A binder for this site on the chemotaxis protein CheW, from Pseudomonadota, has to solve two problems at once. It must cover a greasy surface with matching greasy side chains, and it must satisfy the charged and polar groups around the edge of that surface. The target chain, which may be a single domain of the protein, reads:

Target: MSKGHDMTIDLGRYLQLYFEENEAYLRILDQQLDAQTNLQPANEGMRVAIRAAHSIKGSSGAFGFDEVVKLAQMLELVLRQVERQGTWMGADQLALCREAVVVLRQLLVLRRQGGTADTAEVEILSGHLAECLAEAPVTGV

The starting binder, a 64-residue miniprotein, reads:

Starting binder: SMNELISVYDGDTEYELRAGKFEENGKLLATLYQTEEEYEMIKKMNDKDKVKFFKMLKRIAEAQ

Co-folded model of the target and the binder:
Amino acid sequence: MSKGHDMTIDLGRYLQLYFEENEAYLRILDQQLDAQTNLQPANEGMRVAIRAAHSIKGSSGAFGFDEVVKLAQMLELVLRQVERQGTWMGADQLALCREAVVVLRQLLVLRRQGGTADTAEVEILSGHLAECLAEAPVTGV
Amino acid sequence: SMNELISVYDGDTEYELRAGKFEENGKLLATLYQTEEEYEMIKKMNDKDKVKFFKMLKRIAEAQ
Repeated sequence: MSKGHDMTIDLGRYLQLYFEENEAYLRILDQQLDAQTNLQPANEGMRVAIRAAHSIKGSSGAFGFDEVVKLAQMLELVLRQVERQGTWMGADQLALCREAVVVLRQLLVLRRQGGTADTAEVEILSGHLAECLAEAPVTGV
Repeated sequence: SMNELISVYDGDTEYELRAGKFEENGKLLATLYQTEEEYEMIKKMNDKDKVKFFKMLKRIAEAQ
């Protein structure tokens, strides 16, 4: 067993853990967003969704995946706003959060392959999420 | 192949990876236990992303 003189990194283990964990967090986000409707208040599923988004942000920051960090952060902030308001998500707000999960999944696939995403989609979606934060939730407008 | 050199600069600092040997300015920081697929993933990264990835590997090596 090495004791600090033989520095070996099992790269596959670190990469596998990162991608597997974040794919699982995205599935959690899908599940919790599917449970949120115009007909029911935000609930404890929102806390689970917030923790998932926060975890994606944190682990992606450790790997330097800036576009993933940015989108995960915007998603987390919108979810925290919904939780603080204690109401259900508006239809537009829910649609944007679902889109963020779709784009996050696409970004992870690209990063796993060694690619870098065209950041234009991330910038546009982040802007729409930021608009949600600046305004009260908007229903179907 | 993993025998090809991956090299990138962060200012005056050079990071190199060849045949699993991860070096900073010619000093071995760690030996990577990796697959050919993982090597190719790193090789495809642009230079900005390579720097970030190698800095993450350096932090891992320093924490061990």

On the target, Met7, Ile9, Leu11, Leu15 and Phe63 supply the grease, Gly61 and Gly64 leave little side chain to grip, and Asp10 and Asp66 carry negative charge. The starting binder lays a strand (Ala30 to Tyr33) along target residues Met7 to Leu11, with backbone hydrogen bonds from Thr31 and Tyr33. Its two helices cover the rest. The structures are models, and every statement about binding is a computed forecast drawn from the modelled interface, not a laboratory measurement.

## Mutant 1: positions 18, 29 and 49

Three mutations arrive together: Arg18→Gln, Leu29→Ile and Asp49→Asn. Binder Arg18 has no steady contact with the target, Leu29 only grazes target Met7, and Asp49, on the second helix, forms a salt bridge with target Arg111. Is giving up that charge a loss?

The modelled interface improves greatly, and this mutant becomes the reference. Asn49 leaves Arg111, rests against target Gly64 and hydrogen-bonds to target Asp66. A neutral amide probably suits an acidic neighbour better than a second acid does, though the three mutations cannot be separated.

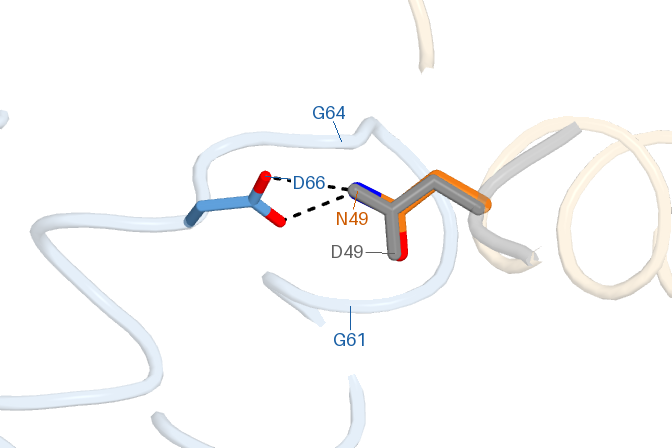
Asp49→Asn on the binder, with the old side chain in gray, the new one in orange, and target residues Gly61, Gly64 and Asp66 in blue. Here and below, any dashes link polar atoms that lie close in one sampled model; the text goes by what most predictions agree on, which may be fewer bonds.

## Mutant 2: positions 19 and 33

Ala19→Gly falls in a binder loop that does not steadily touch the target. Tyr33→Lys falls on the strand, where Tyr33 pairs through its backbone with target Ile9 and Leu11 while its side chain lies against target Asp10. What happens when an aromatic ring gives way to a positive charge?

This mutant is predicted to bind more tightly than the reference, and it takes over that role. Lys33 keeps the backbone pairing and the contact with Asp10. The likely gain is charge attraction, since lysine is positive and Asp10 negative, but Ala19→Gly could also contribute.

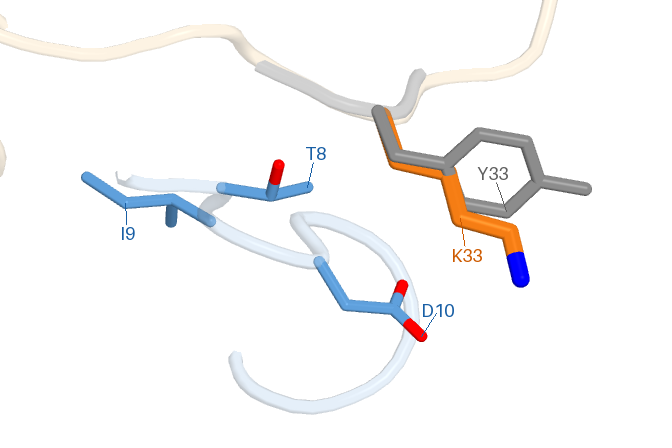
Tyr33→Lys on the binder strand, beside target residues Thr8, Ile9 and Asp10.

## Mutant 3: positions 33 and 49

Now Lys33→Ile removes the new charge beside target Asp10, while Asn49→Arg puts a positive charge where Asn49 touches Gly64 and hydrogen-bonds to Asp66. Can a gain at one acid pay for a loss at the other?

Not according to the model: the interface deteriorates, and the reference stays. Arg49 does form a salt bridge with Asp66 and also reaches target Gly61. Ile33 keeps its backbone bonds, but its side chain now lies against target Thr8 instead of Asp10. An uncharged, greasy side chain offers Asp10 nothing, which may be the cost here.

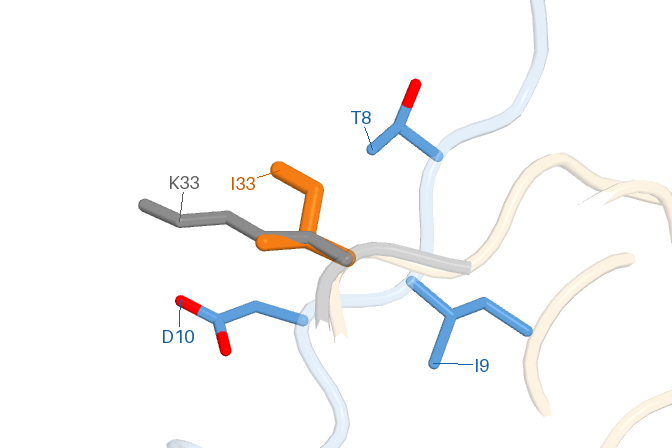
Lys33→Ile on the binder strand, beside target residues Thr8, Ile9 and Asp10.

## Mutant 4: positions 37, 52 and 57

Glu37→Asp changes a helix residue without steady target contact. Lys52→Tyr replaces a side chain that just brushes target Gly61 and Ala62, and Leu57→Asn replaces one that sits against target Ile9. Does the interface tolerate an amide facing isoleucine?

The mutant is predicted to bind far more weakly, so the reference is kept. The model gives no reliable placement for the altered complex, so its new contacts cannot be read. Polar asparagine is a poor match for greasy Ile9, a plausible contributor, but the other two mutations remain possible causes.

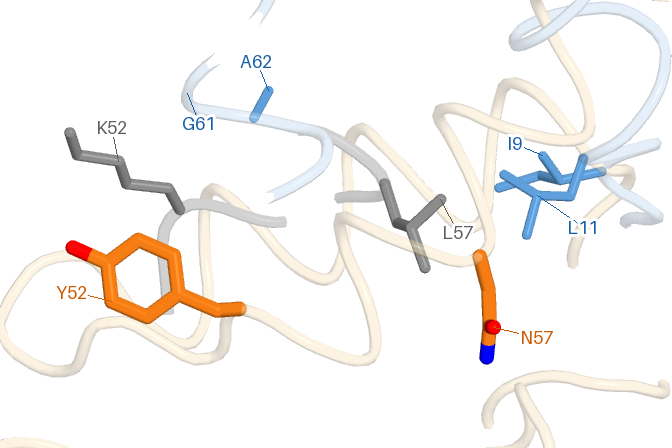
Leu57→Asn and Lys52→Tyr on the binder's second helix, near target residues Ile9, Leu11, Gly61 and Ala62.

## Mutant 5: positions 32, 45 and 57

Leu32→Lys, Met45→Tyr and Leu57→Val all touch greasy contacts. In the reference, Leu32 and Leu57 both lie against target Ile9, and Met45 covers target Phe63 and Gly64. If lysine helps at position 33, might it also help next door at 32?

The modelled interface deteriorates severely, and nothing is carried forward. Once more the pose is too uncertain for contacts to be assigned. Position 32 faces isoleucine rather than an acid, so a charge there probably has no partner, although the mutant does not isolate that effect.

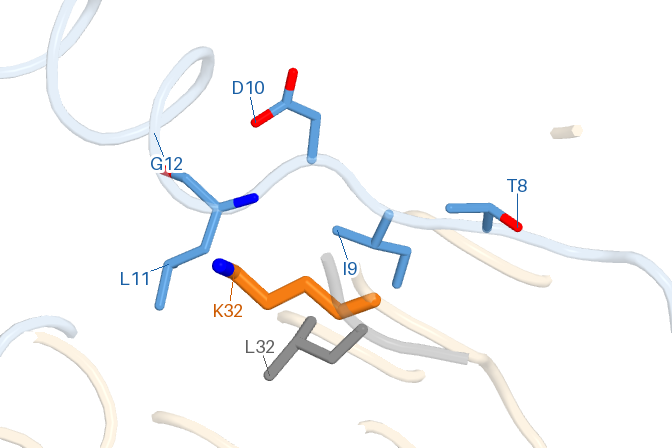
Leu32→Lys on the binder strand, near target residues Thr8, Ile9, Asp10, Leu11 and Gly12.

## Mutant 6: positions 29 and 38

Ile29→Val trims a side chain that merely skims target Met7. Glu38→Asp keeps the negative charge on the first helix but shortens the arm that lies along target Leu11 and Leu15. Does one carbon matter?

Predicted binding becomes far weaker, and the reference holds. Val29 still skims Met7, whereas Asp38 reaches Leu11 but no longer Leu15. The shorter side chain likely covers less of the surface, and that is the clearest change in contacts, though valine's share is unknown.

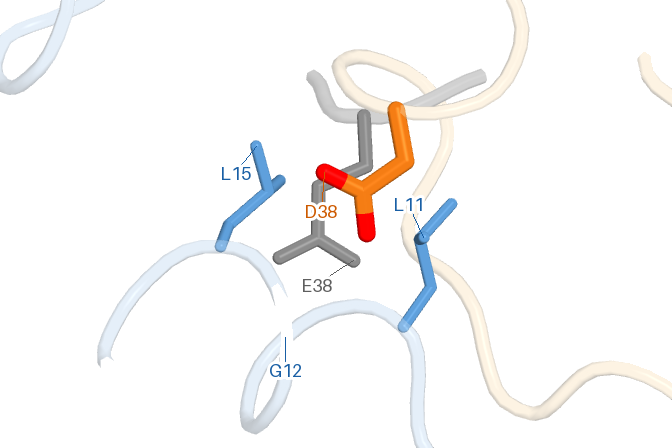
Glu38→Asp on the binder's first helix, beside target residues Leu11, Gly12 and Leu15.

## Mutant 7: positions 32 and 60

Leu32→Ile swaps one greasy side chain for another against target Ile9. Ile60→Arg places a charge on the second helix, where Ile60 nestles between target Ile9 and Tyr14. Could arginine's long arm make up for its charge?

Apparently not, since the interface is modelled as much worse and the reference remains. Ile32 still meets Ile9, but Arg60 keeps only Tyr14. A charged group is a poor companion for Ile9, which may explain the lost contact.

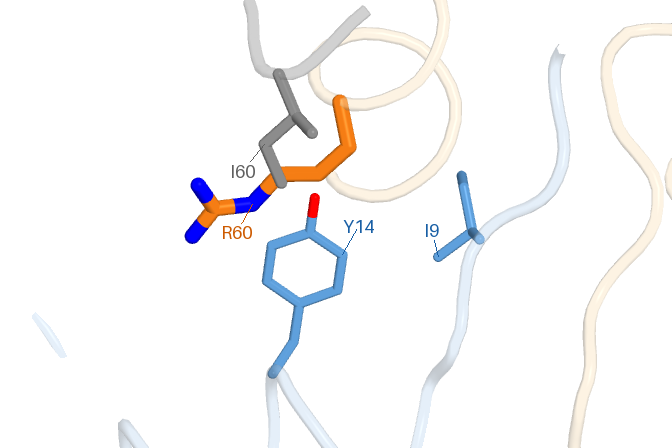
Ile60→Arg on the binder's second helix, beside target residues Ile9 and Tyr14.

## Mutant 8: positions 30 and 42

Ala30→Leu enlarges a small strand residue that fits against target Met7 and Ile9. Ile42→Val slightly trims a helix residue in faint contact with target Leu11. Is more grease always better on a greasy surface?

Here the mutant is predicted to bind more weakly, and the reference stands. Leu30 touches the same two target residues as alanine did, while binder Leu57 loses its contact with Ile9. The added bulk at position 30 may crowd its surroundings.

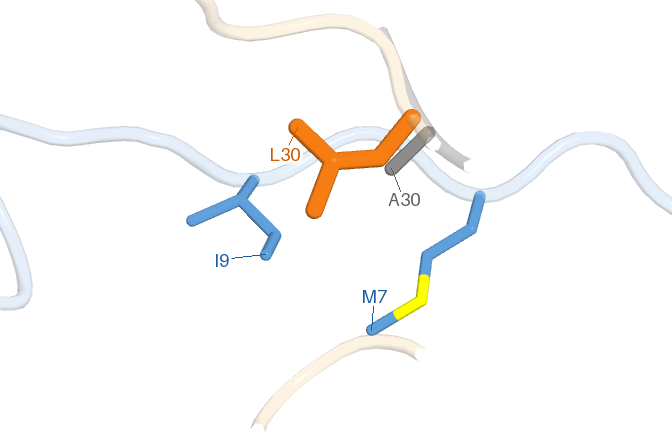
Ala30→Leu on the binder strand, beside target residues Met7 and Ile9.

## Mutant 9: positions 28 and 32

Leu28→Val shortens a side chain with only a slight touch on target His5. Leu32→Tyr puts an aromatic ring where leucine meets target Ile9. Can a larger, partly polar side chain fill the same place?

The modelled interface deteriorates sharply, so the reference is unchanged. Tyr32 does still meet Ile9, but Ala30 loses both Met7 and Ile9, and Thr31 loses its backbone bond with Met7. Tyrosine's size may disturb the strand around it; Val28 loses its slight contact too.

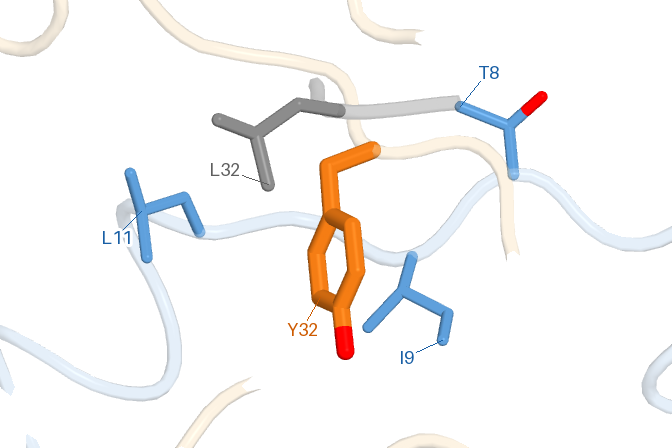
Leu32→Tyr on the binder strand, near target residues Thr8, Ile9 and Leu11.

## Mutant 10: positions 42 and 60

Ile42→Trp greatly enlarges the helix residue that faintly meets target Leu11. Ile60→Val makes a small cut in the side chain held against target Ile9 and Tyr14. Which matters more, new contacts or old ones left undisturbed?

Far weaker binding is predicted, and the reference survives. Trp42 gains firm contact with Leu11 and Phe63, and Val60 keeps both partners. Yet binder Glu38 loses Leu11 and Met41 loses Leu15, perhaps because the bulky tryptophan displaces its neighbours.

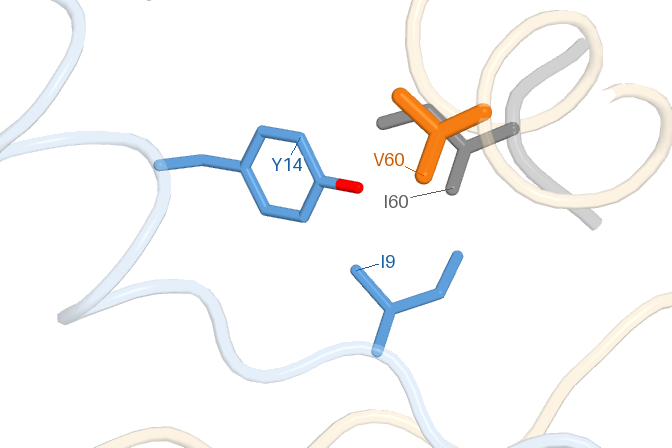
Ile60→Val on the binder's second helix, beside target residues Ile9 and Tyr14.

## Mutant 11: positions 37 and 49

Glu37→Asp returns, again at a position without steady target contact. With it comes Asn49→Pro, replacing the residue that touches target Gly64 and hydrogen-bonds to Asp66. What remains when the amide is gone?

Very little at that spot: the interface is modelled as far worse, and the reference stays. Pro49 only lightly meets Gly61, Ala62, Gly64 and Asp66. Its side chain cannot hydrogen-bond, a likely part of the loss, even though binder Phe53 gains contact with Ala62 and Phe63.

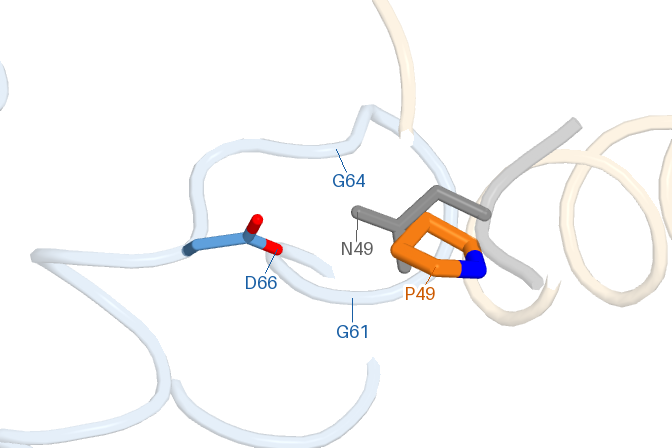
Asn49→Pro on the binder's second helix, beside target residues Gly61, Gly64 and Asp66.

## Mutant 12: positions 34 and 37

Gln34→Arg changes a loop residue that rests on target Leu11. Glu37→Gln removes a charge from a residue making no steady target contact. Does a longer, charged side chain hold on to leucine?

It does not, and the mutant is predicted to bind more weakly than the reference, which is retained. Arg34 has no steady target contact, and Gln37 gains none. Arginine's charge probably finds little reward beside greasy Leu11.

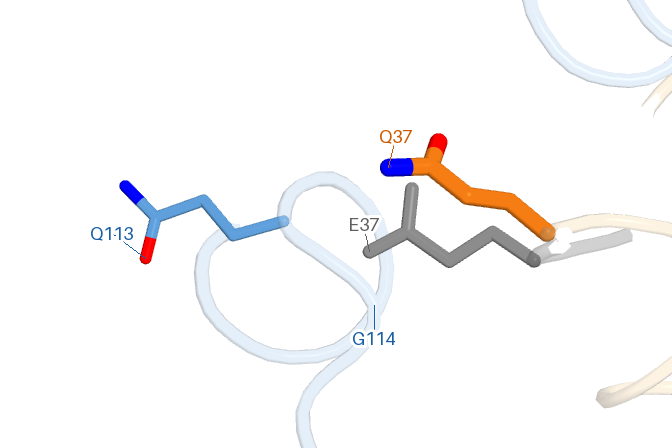
Glu37→Gln on the binder's first helix, near target residues Gln113 and Gly114.

## Mutant 13: positions 45 and 64

Met45→Val shortens the loop residue covering target Phe63 and Gly64. Gln64→Asp adds a negative charge at the chain's end, where Gln64 lies against target Met7. Is being greasy enough at position 45, or does length count?

The interface deteriorates badly in the model, and the reference is kept. Val45 makes only slight contact with Phe63 and Gly64, as its smaller size would suggest, while Asp64 still meets Met7. The charge at 64 may still contribute.

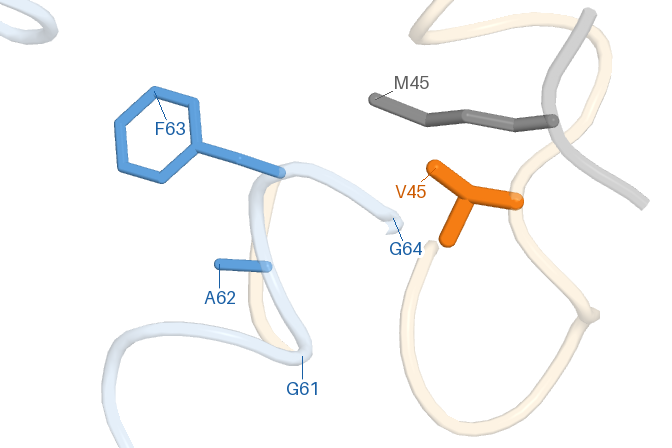
Met45→Val in the binder loop, near target residues Gly61, Ala62, Phe63 and Gly64.

## Mutant 14: positions 45 and 52

Met45→Gln keeps most of methionine's length but makes the side chain polar, again facing target Phe63 and Gly64. Lys52→His changes a residue that lightly meets target Gly61 and Ala62. Can a hydrogen bond replace greasy contact?

The prediction is much weaker binding, so the reference does not move. Gln45's side chain does hydrogen-bond to the backbone of Phe63, but the greasy cover is gone, and His52 touches the target as lightly as lysine did. Polarity beside an aromatic ring is the likelier fault, not a proven one.

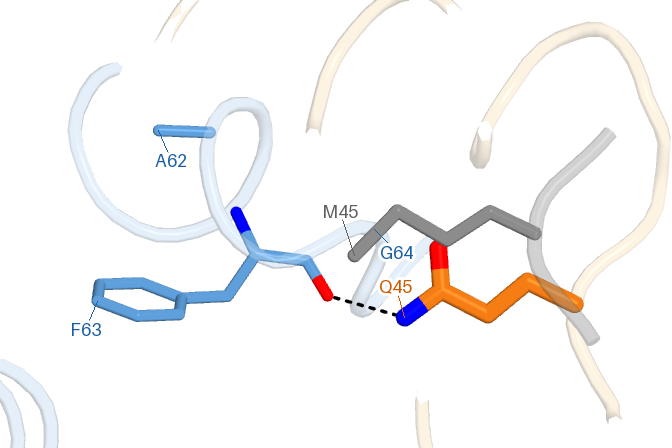
Met45→Gln in the binder loop, beside target residues Ala62, Phe63 and Gly64.

## Mutant 15: positions 9 and 34

Tyr9→Arg alters a strand residue with no steady target contact. Gln34→His revisits the loop residue resting on target Leu11, this time with an aromatic ring. Does the ring keep the contact?

Yes, and the modelled interface improves, making this mutant the new reference. His34 still lies against Leu11, and Arg9 still has no steady partner on the target. The listed contacts are therefore essentially unchanged and do not explain the gain, nor do they show which mutation brings it.

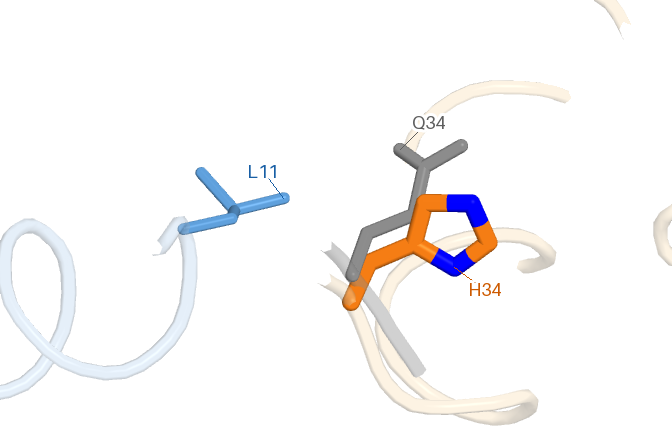
Gln34→His in the binder loop, beside target residue Leu11.

## Mutant 16: positions 14 and 28

Glu14→Leu and Leu28→Phe both replace residues without steady target contact. Does added grease at the margin find something to hold?

Phenylalanine does, but with no real effect: predicted binding is about level with the reference, which is not replaced. Phe28 now rests against target Gly4, and Leu14 touches nothing steadily. One extra contact at the edge seems to add little.

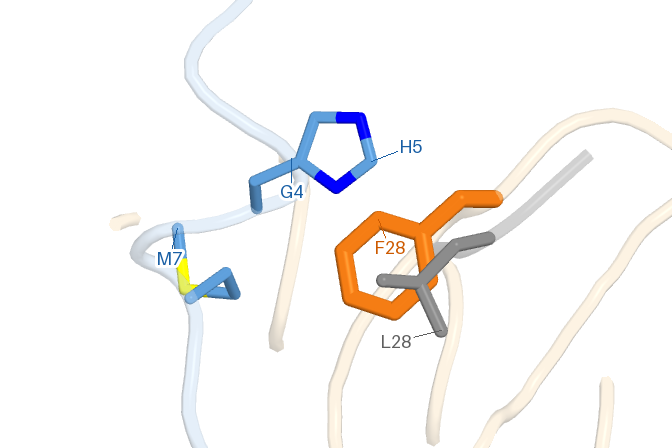
Leu28→Phe on the binder strand, near target residues Gly4, His5 and Met7.

## What this target wants from a binder

The best design overall is the one with Arg9 and His34, and its modelled interface is far better than the starting one:

Final binder: SMNELISVRDGDTEYELQGGKFEENGKLIATLKHTEEEYEMIKKMNDKNKVKFFKMLKRIAEAQ

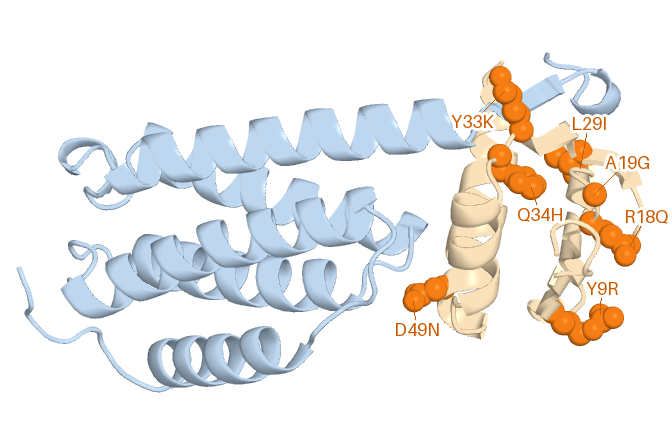
The whole final complex, with the target in pale blue, the binder in pale orange, and the side chains that differ from the start as orange spheres.

The predictions favor a strand that pairs with target residues Met7 to Leu11 through the backbones of Thr31 and residue 33. On it, position 30 favors small alanine, and position 32 favors leucine against Ile9; lysine, isoleucine and tyrosine there all come with large predicted losses, each alongside other mutations. Position 33 favors lysine beside Asp10, over both tyrosine and isoleucine.

On the helices, greasy Leu57 and Ile60 serve Ile9, and even mild trimming to valine appears only in losing mutants. Position 38 favors glutamate's length along Leu11 and Leu15. Position 45 favors methionine, long and greasy, over tyrosine, valine or glutamine near Phe63. Position 49 favors asparagine, which meets both Gly64 and Asp66; arginine's salt bridge does not rescue its mutant. At position 34, glutamine and histidine keep Leu11, while arginine loses it.

What to avoid, then, is charge facing the greasy residues, extra bulk where the fit is already close, and any trade of an established contact for a new one elsewhere. Most mutations were tested in company, so these remain leanings of the model, not settled rules.